Side-chain requirements of a minibinder against a DUF4911 protein

The target is a bacterial protein containing DUF4911, a domain of unknown function. The site considered here consists mainly of β-strands and adjoining loops, with a mixture of nonpolar and charged side chains.

Target sequence: MLYWVVATLPVDLLDLLREKFEEVGIVRFTAAEVEVLGQETESVDGVHAMRVEVAVNEEFLSPALAVLDELSANGNEVNVHVGSLKDARRIRTGEAGSDAI

Starting minibinder, 92 residues: MRIRVQRSAANGDPIINIQVDEERFQIEIDPDGDLLVLIFGEDVSLDAAFGDGNLRYEPTPPLPDEAVLRRAAASVLDDEAVVDEIVARVLQ

In silico complex, binder last:
């Protein structure tokens, strides 16, 4: 089973997140700096956050979530969403599924 | 059809999220030119796949080579005209 994990977290935690993910064997993820906009944001300056996305198989799902839970438990605002992937594939190498991620 | 292009802050790679009808997928292009295609399950909402409408993404880097992008989109979608439109919109 393949999963897609997306989280938003403070921008300054990206390097720590990368370090923690690497410690559990997660070396591929994407990150985008985003500005969180909402009705409670009354200035032109929104709240900056990092949107992180990682594809994992069942073996790495719990480790990935544990890293994110640790960051949240340290007092950081971390929001996590988990969904399923139908497939993953690498075009050049032909790797698929768990081997592609 | 909905297309969003962004840059991964983790490695600078372009990330292209595409929705055509019920098919939602992402293409990440690494520095060596290989493509990772992720095909999202039906439980992944549109907002989750493309971000909350309350989020603003930063501007994107230069995009991948046309032939490589076309191959990735064609790996998911059978309709050549739709693939042509995706390539045109991403690279414009």
């Amino acid at each position: 089973m393949l999963y897609w994990v997306v989280a938003t977290l403070p921008v300054d935690l990206l390097d720590l997140l990368r370090e923690k993910f690497e410690e559990v064997g997660i070396v591929r993820f994407t990150a985008a700096e985003v500005e969180v906009l909402g009705q409670e944001t009354e200035s032109v300056d929104g709240v900056h956050a990092m949107r992180v996305e990682v594809a994992v198989n069942e073996e790495f799902l719990s480790p990935a979530l544990a890293v994110l839970d640790e960051l949240s438990a340290n007092g950081n605002e971390v929001n996590v969403h988990v969904g399923s992937l139908k497939d993953a594939r690498r075009i050049r190498t032909g790797e698929a599924g768990s081997d592609a991620i | 059809m909905r297309i969003r292009v962004q840059r991964s802050a983790a490695n600078g790679d372009p990330i292209i999220n595409i929705q055509v009808d019920e098919e939602r997928f992402q293409i990440e292009i690494d520095p060596d030119g290989d493509l990772l295609v992720l095909i999202f399950g039906e439980d992944v909402s549109l907002d989750a796949a493309f971000g909350d409408g309350n989020l603003r993404y930063e501007p994107t880097p230069p995009l991948p080579d046309e032939a490589v992008l076309r191959r990735a989109a064609a790996s998911v979608l059978d309709d050549e005209a739709v693939v042509d439109e995706i390539v045109a919109r991403v690279l414009q």

All structures and outcomes below come from computational prediction rather than measurement, and real binding may differ.

In the starting complex, the binder's fourth strand and the following loop pair with the target backbone between Ser84 and Ile91. The binder's first strand lies beside target Ala31, and a long loop runs past target Val34 and Glu35. Each variant makes one mutation in the working design, the best binder so far, and is compared with it.

1. Mutating Val44 to Gln, in the loop after the fourth strand, gives a variant that ranks lower. Valine rests against target Trp4 and Gly83, whereas glutamine keeps only Gly83. Neighbouring binder Asp43 also loses its packing and its hydrogen bond to the backbone of target Ser84. A longer, polar side chain probably fits poorly beside the tryptophan ring, and valine stays.

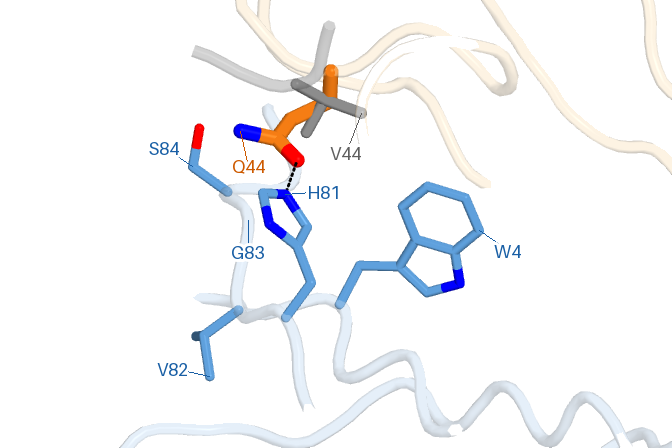
Binder Val44 (gray) to Gln (orange), with target Trp4, His81, Val82, Gly83 and Ser84 in blue. The close-ups each come from a single predicted structure, whose polar contacts are dashed; a bond that most other predictions lack is treated as absent in the text.

2. Changing Leu36 to Glu in the fourth strand leaves the ranking about level. Leucine lies against target Arg90 and Ala100, while glutamate instead forms a salt bridge with target Arg28. The new charge pair may offset the lost packing. The working design keeps leucine.

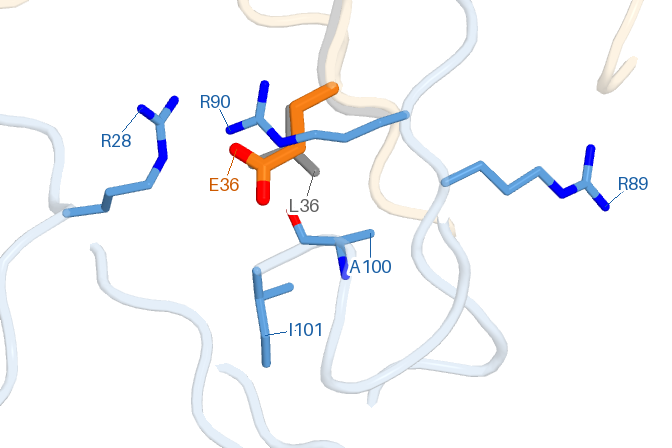
Binder Leu36 to Glu, with target Arg28, Arg90 and Ala100 among the residues drawn.

3. With Ala72 to Glu in the second helix, the variant comes out behind in the prediction. Alanine only grazes target Ile91, and glutamate finds no lasting partner. Binder Arg71 loses its contact with that isoleucine, and binder Ser75 its hydrogen bond to target Arg89. The larger, charged residue may displace the helix, at a cost that a new salt bridge between binder Glu28 and target Arg28 does not repay. Alanine is retained.

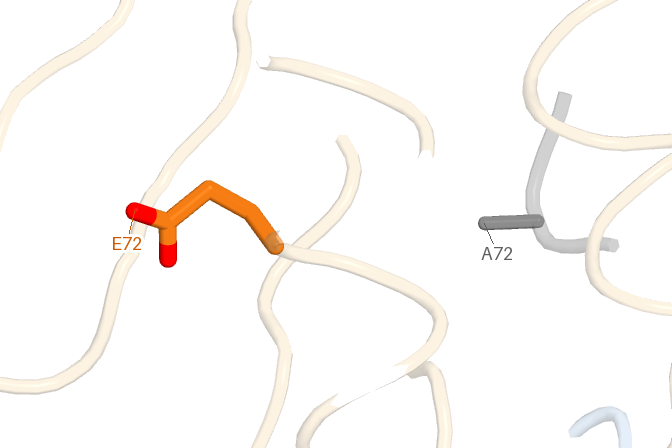
Binder Ala72 to Glu, with the earlier binder superimposed on the new pose.

4. The Arg56 to Phe variant scores about the same as the working design. Arginine, in the long loop, lies along target Glu35 and forms a salt bridge with it, while phenylalanine makes no consistent contact. The binder's first strand also shifts its hydrogen bonding from target Ala31 toward Phe29. The salt bridge appears dispensable, but the mutation is not adopted.

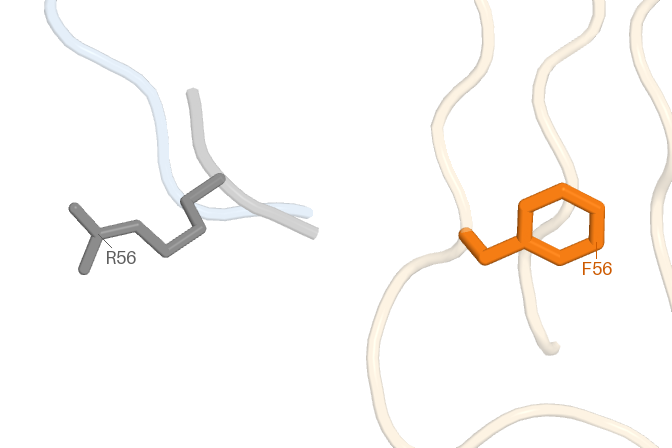
Binder Arg56 to Phe, with the earlier binder overlaid on the new pose.

5. After mutation of Ser8 to Ile in the first strand, the design is predicted to bind better. Serine touches target Thr30 and hydrogen-bonds to the backbone of target Ala31, whereas isoleucine only brushes target Ala32. Backbone pairing with Ala31 passes from binder Ala9 to Asn11, and binder Ala10 settles against target Ala32. The benefit may therefore lie in how a β-branched residue, well suited to strands, repositions this segment. Ile8 is carried forward.

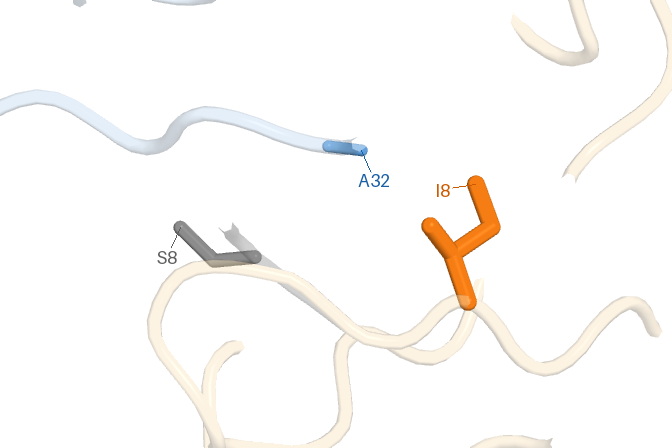
Binder Ser8 to Ile near target Ala32, with the earlier binder superimposed on the new pose.

6. Phe40 to Ile, in the fourth strand, scores below the working design. The phenyl ring spans target Trp4 and Leu85, but isoleucine reaches only Trp4, and binder Ala48 moves from that tryptophan to target His81. Thinner coverage of this nonpolar patch plausibly outweighs a new salt bridge from binder Glu42 to target Lys86. Phenylalanine stays.

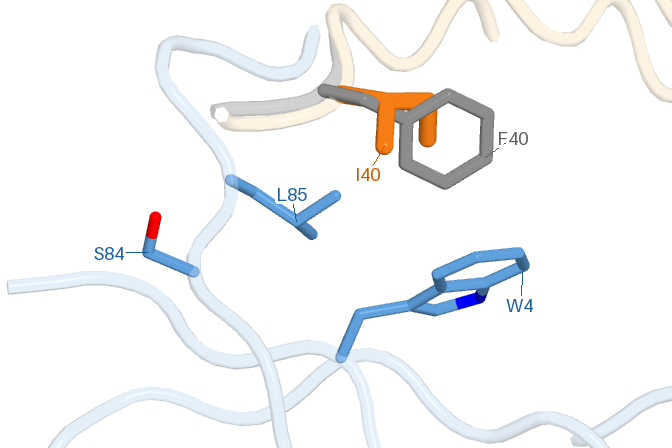
Binder Phe40 to Ile, with target Trp4, Ser84 and Leu85.

7. Changing Ala49 to Ile in the first helix produces a variant that ranks higher. Both residues hydrogen-bond to target Arg51 through their backbone, so the contacts do not explain the gain. Extra nonpolar bulk near target Trp4 is one possible cause. Ile49 joins the working design.

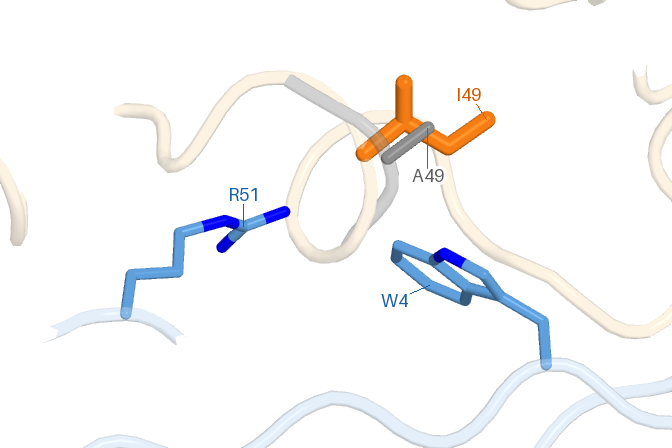
Binder Ala49 to Ile, with target Trp4 and Arg51.

8. Ala9 to Glu makes little difference to the prediction. This first-strand alanine now only skims target Ala31 and Ala32, and glutamate scarcely reaches the latter. Such a peripheral position seems able to accept a charge without profiting from it, and alanine is kept.

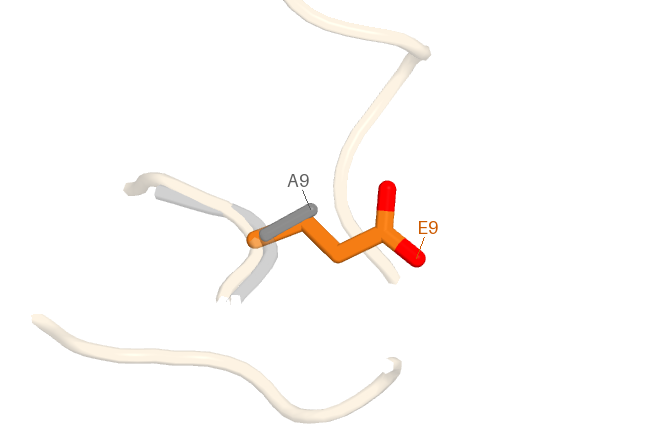
Binder Ala9 to Glu in close-up.

9. The Ala48 to Pro variant ranks alongside the working design. Proline preserves alanine's contacts with target Trp4 and His81 and its backbone hydrogen bond to target Arg51. Binder Ile49 gains contact with target Trp4, and binder Ala72 with target Ile91, without evident benefit. Either compact side chain appears to suit this first-helix position, and alanine remains.

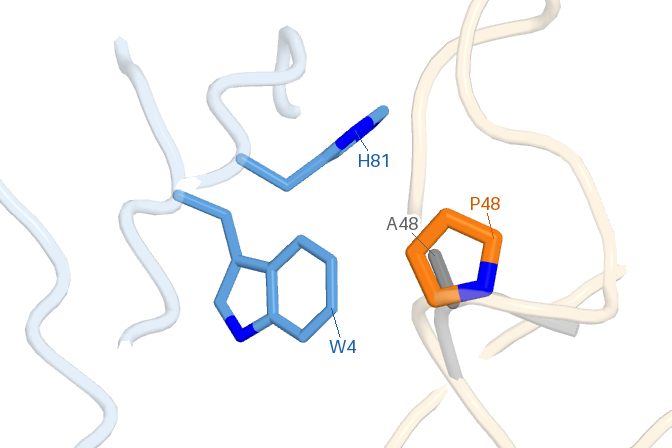
Binder Ala48 to Pro, beside target Trp4 and His81.

10. Mutating Tyr57 to Thr in the long loop leaves predicted binding essentially unchanged. Tyrosine lies against target Val34 and Arg51 and hydrogen-bonds to the arginine, while threonine makes only glancing contact with target Glu33 and Val34. Binder Glu58 also loses its backbone pairing with target Glu33. The contacts do not show why these losses are tolerated. Tyrosine is retained.

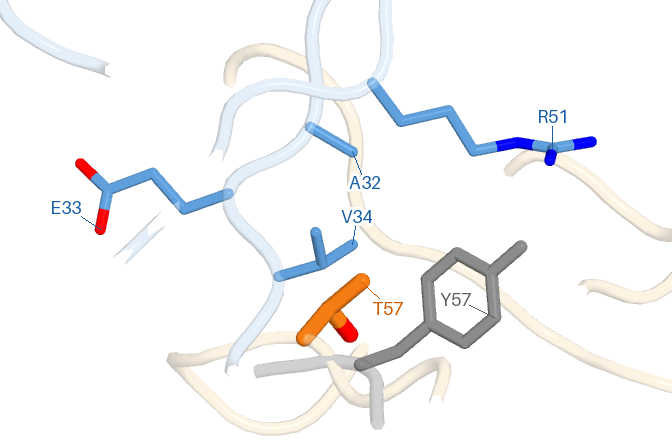
Binder Tyr57 to Thr, with target Ala32, Glu33, Val34 and Arg51.

11. With Leu35 to Ala in the fourth strand, the variant comes out ahead in the prediction. Alanine keeps both the backbone pairing and the packing with target Ile91. Binder Asp34 gives up a salt bridge with target Arg90, but gains a hydrogen bond to the Ile91 backbone and contact with target Arg92. Binder Val37 now also meets target Arg89. The smaller side chain may let the strand seat more closely, and Ala35 is carried forward.

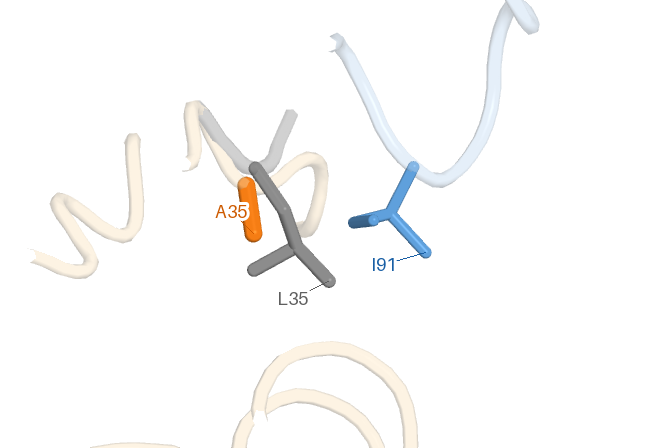
Binder Leu35 to Ala, beside target Ile91.

12. Gly53 to Val scores on a par with the working design. Either loop residue makes only marginal contact with target Leu37, and binder Leu55 loses its contact with target Val36 in the variant. The added side chain apparently finds little to bury itself against, and glycine stays.

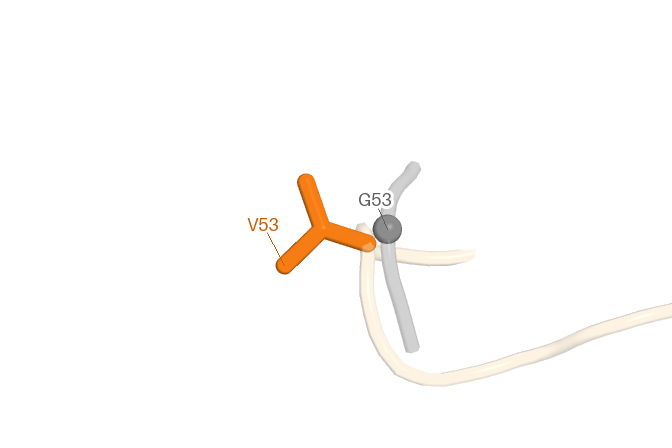
Binder Gly53 to Val in close-up.

13. The Val44 to Lys variant is predicted to bind far worse. Valine's packing against target Trp4 and Gly83 gives way to faint contacts with target His81, Val82 and Gly83. Binder Asp43 no longer rests on target Gly83 and Ser84, and binder Ile49 loses its hydrogen bond to target Arg51. As with glutamine, a long polar side chain seems to unsettle the loop, and a positive charge may add to the penalty. Valine is kept.

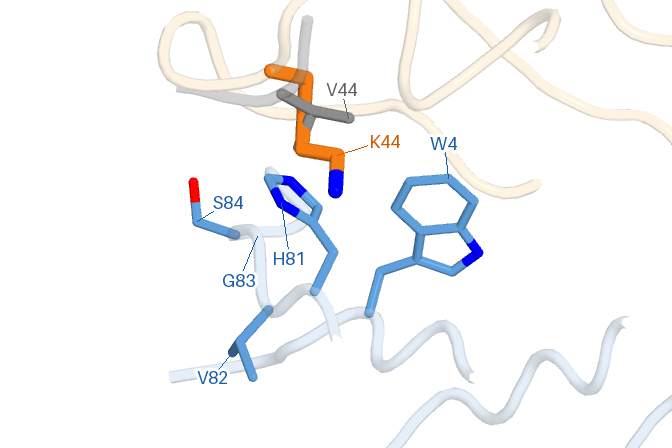
Binder Val44 to Lys, with target Trp4, His81, Val82, Gly83 and Ser84.

14. Changing Asn11 to Gly has no clear effect on the ranking. This loop position loses its side-chain hydrogen bonds to the backbone of target Phe29 and Ala31, while binder Glu28 gains contact with target Thr30. Main-chain pairing with Ala31 survives and may be sufficient here. Asparagine remains.

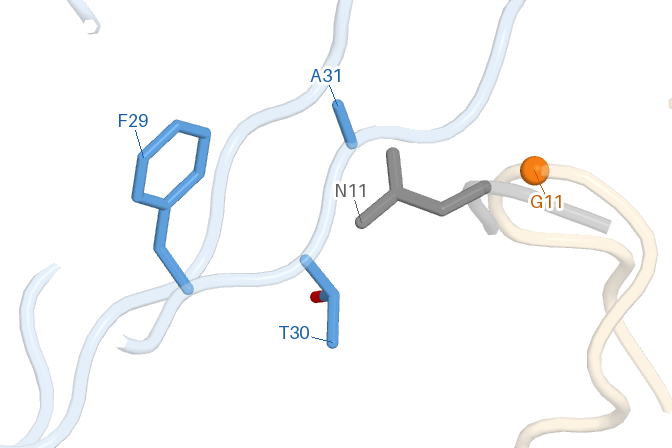
Binder Asn11 to Gly, with target Phe29, Thr30 and Ala31.

15. Returning Ile49 to Ala puts the variant behind in the prediction. The backbone hydrogen bond to target Arg51 persists, but binder Ala48 loses contact with target His81, as does binder Val37 with target Arg89. A salt bridge appears between binder Asp32 and target Arg92. The result agrees with variant 7, suggesting that isoleucine supports the interface indirectly, and Ile49 stays.

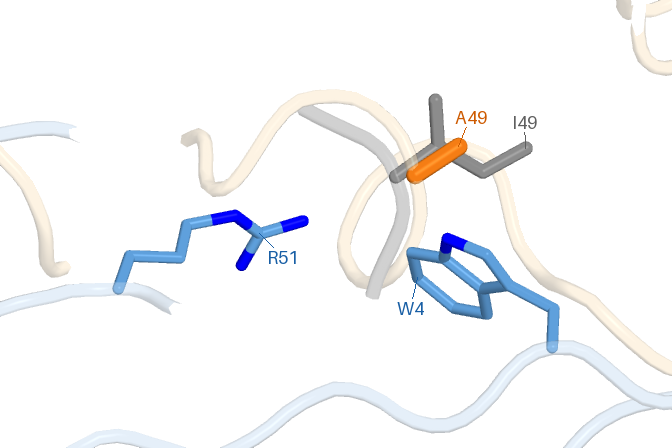
Binder Ile49 to Ala, with target Trp4 and Arg51.

16. Ile39 to Gln, in the fourth strand, comes out roughly even with the working design. Both residues pair with the backbone of target Lys86 and Asp87 and lie against them. Glutamine adds a hydrogen bond to target Arg89, and binder Glu23 forms a salt bridge with target Lys86. Competition from water may limit the value of these polar additions. Isoleucine is retained.

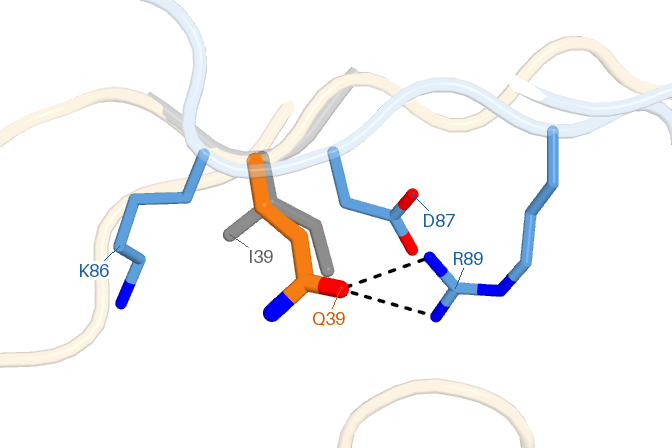
Binder Ile39 to Gln, with target Lys86, Asp87 and Arg89.

The best design overall combines Ser8 to Ile, Leu35 to Ala and Ala49 to Ile. It ranks far higher than the starting design, and its interface is predicted with confidence.

Final sequence: MRIRVQRIAANGDPIINIQVDEERFQIEIDPDGDALVLIFGEDVSLDAIFGDGNLRYEPTPPLPDEAVLRRAAASVLDDEAVVDEIVARVLQ

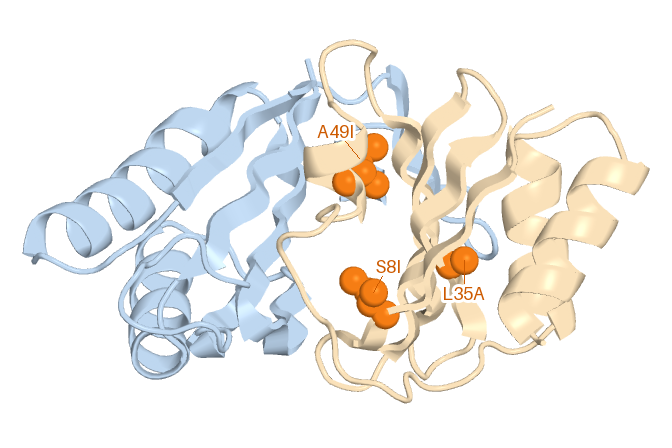
The final complex, with the target in pale blue, the binder in pale orange and side chains that differ from the start as orange spheres.

Against this target, the predictions favor a binder that pairs its backbone with the stretch from Ser84 to Ile91 and covers the patch around target Trp4 with nonpolar side chains. On the binder, this means an aromatic ring at position 40, a compact hydrophobic valine at 44, alanine or proline at 48, and isoleucine rather than alanine at 49. Small alanine is preferred to leucine at 35, and isoleucine to serine at 8, apparently for the way they position their neighbours.

Binder positions 9, 11, 36, 39, 53, 56 and 57 each tolerate the one substitution tried, and additional salt bridges offer no dependable gain. The predictions argue against glutamate at 72, isoleucine in place of the ring at 40 and, above all, a long polar or positively charged side chain at 44.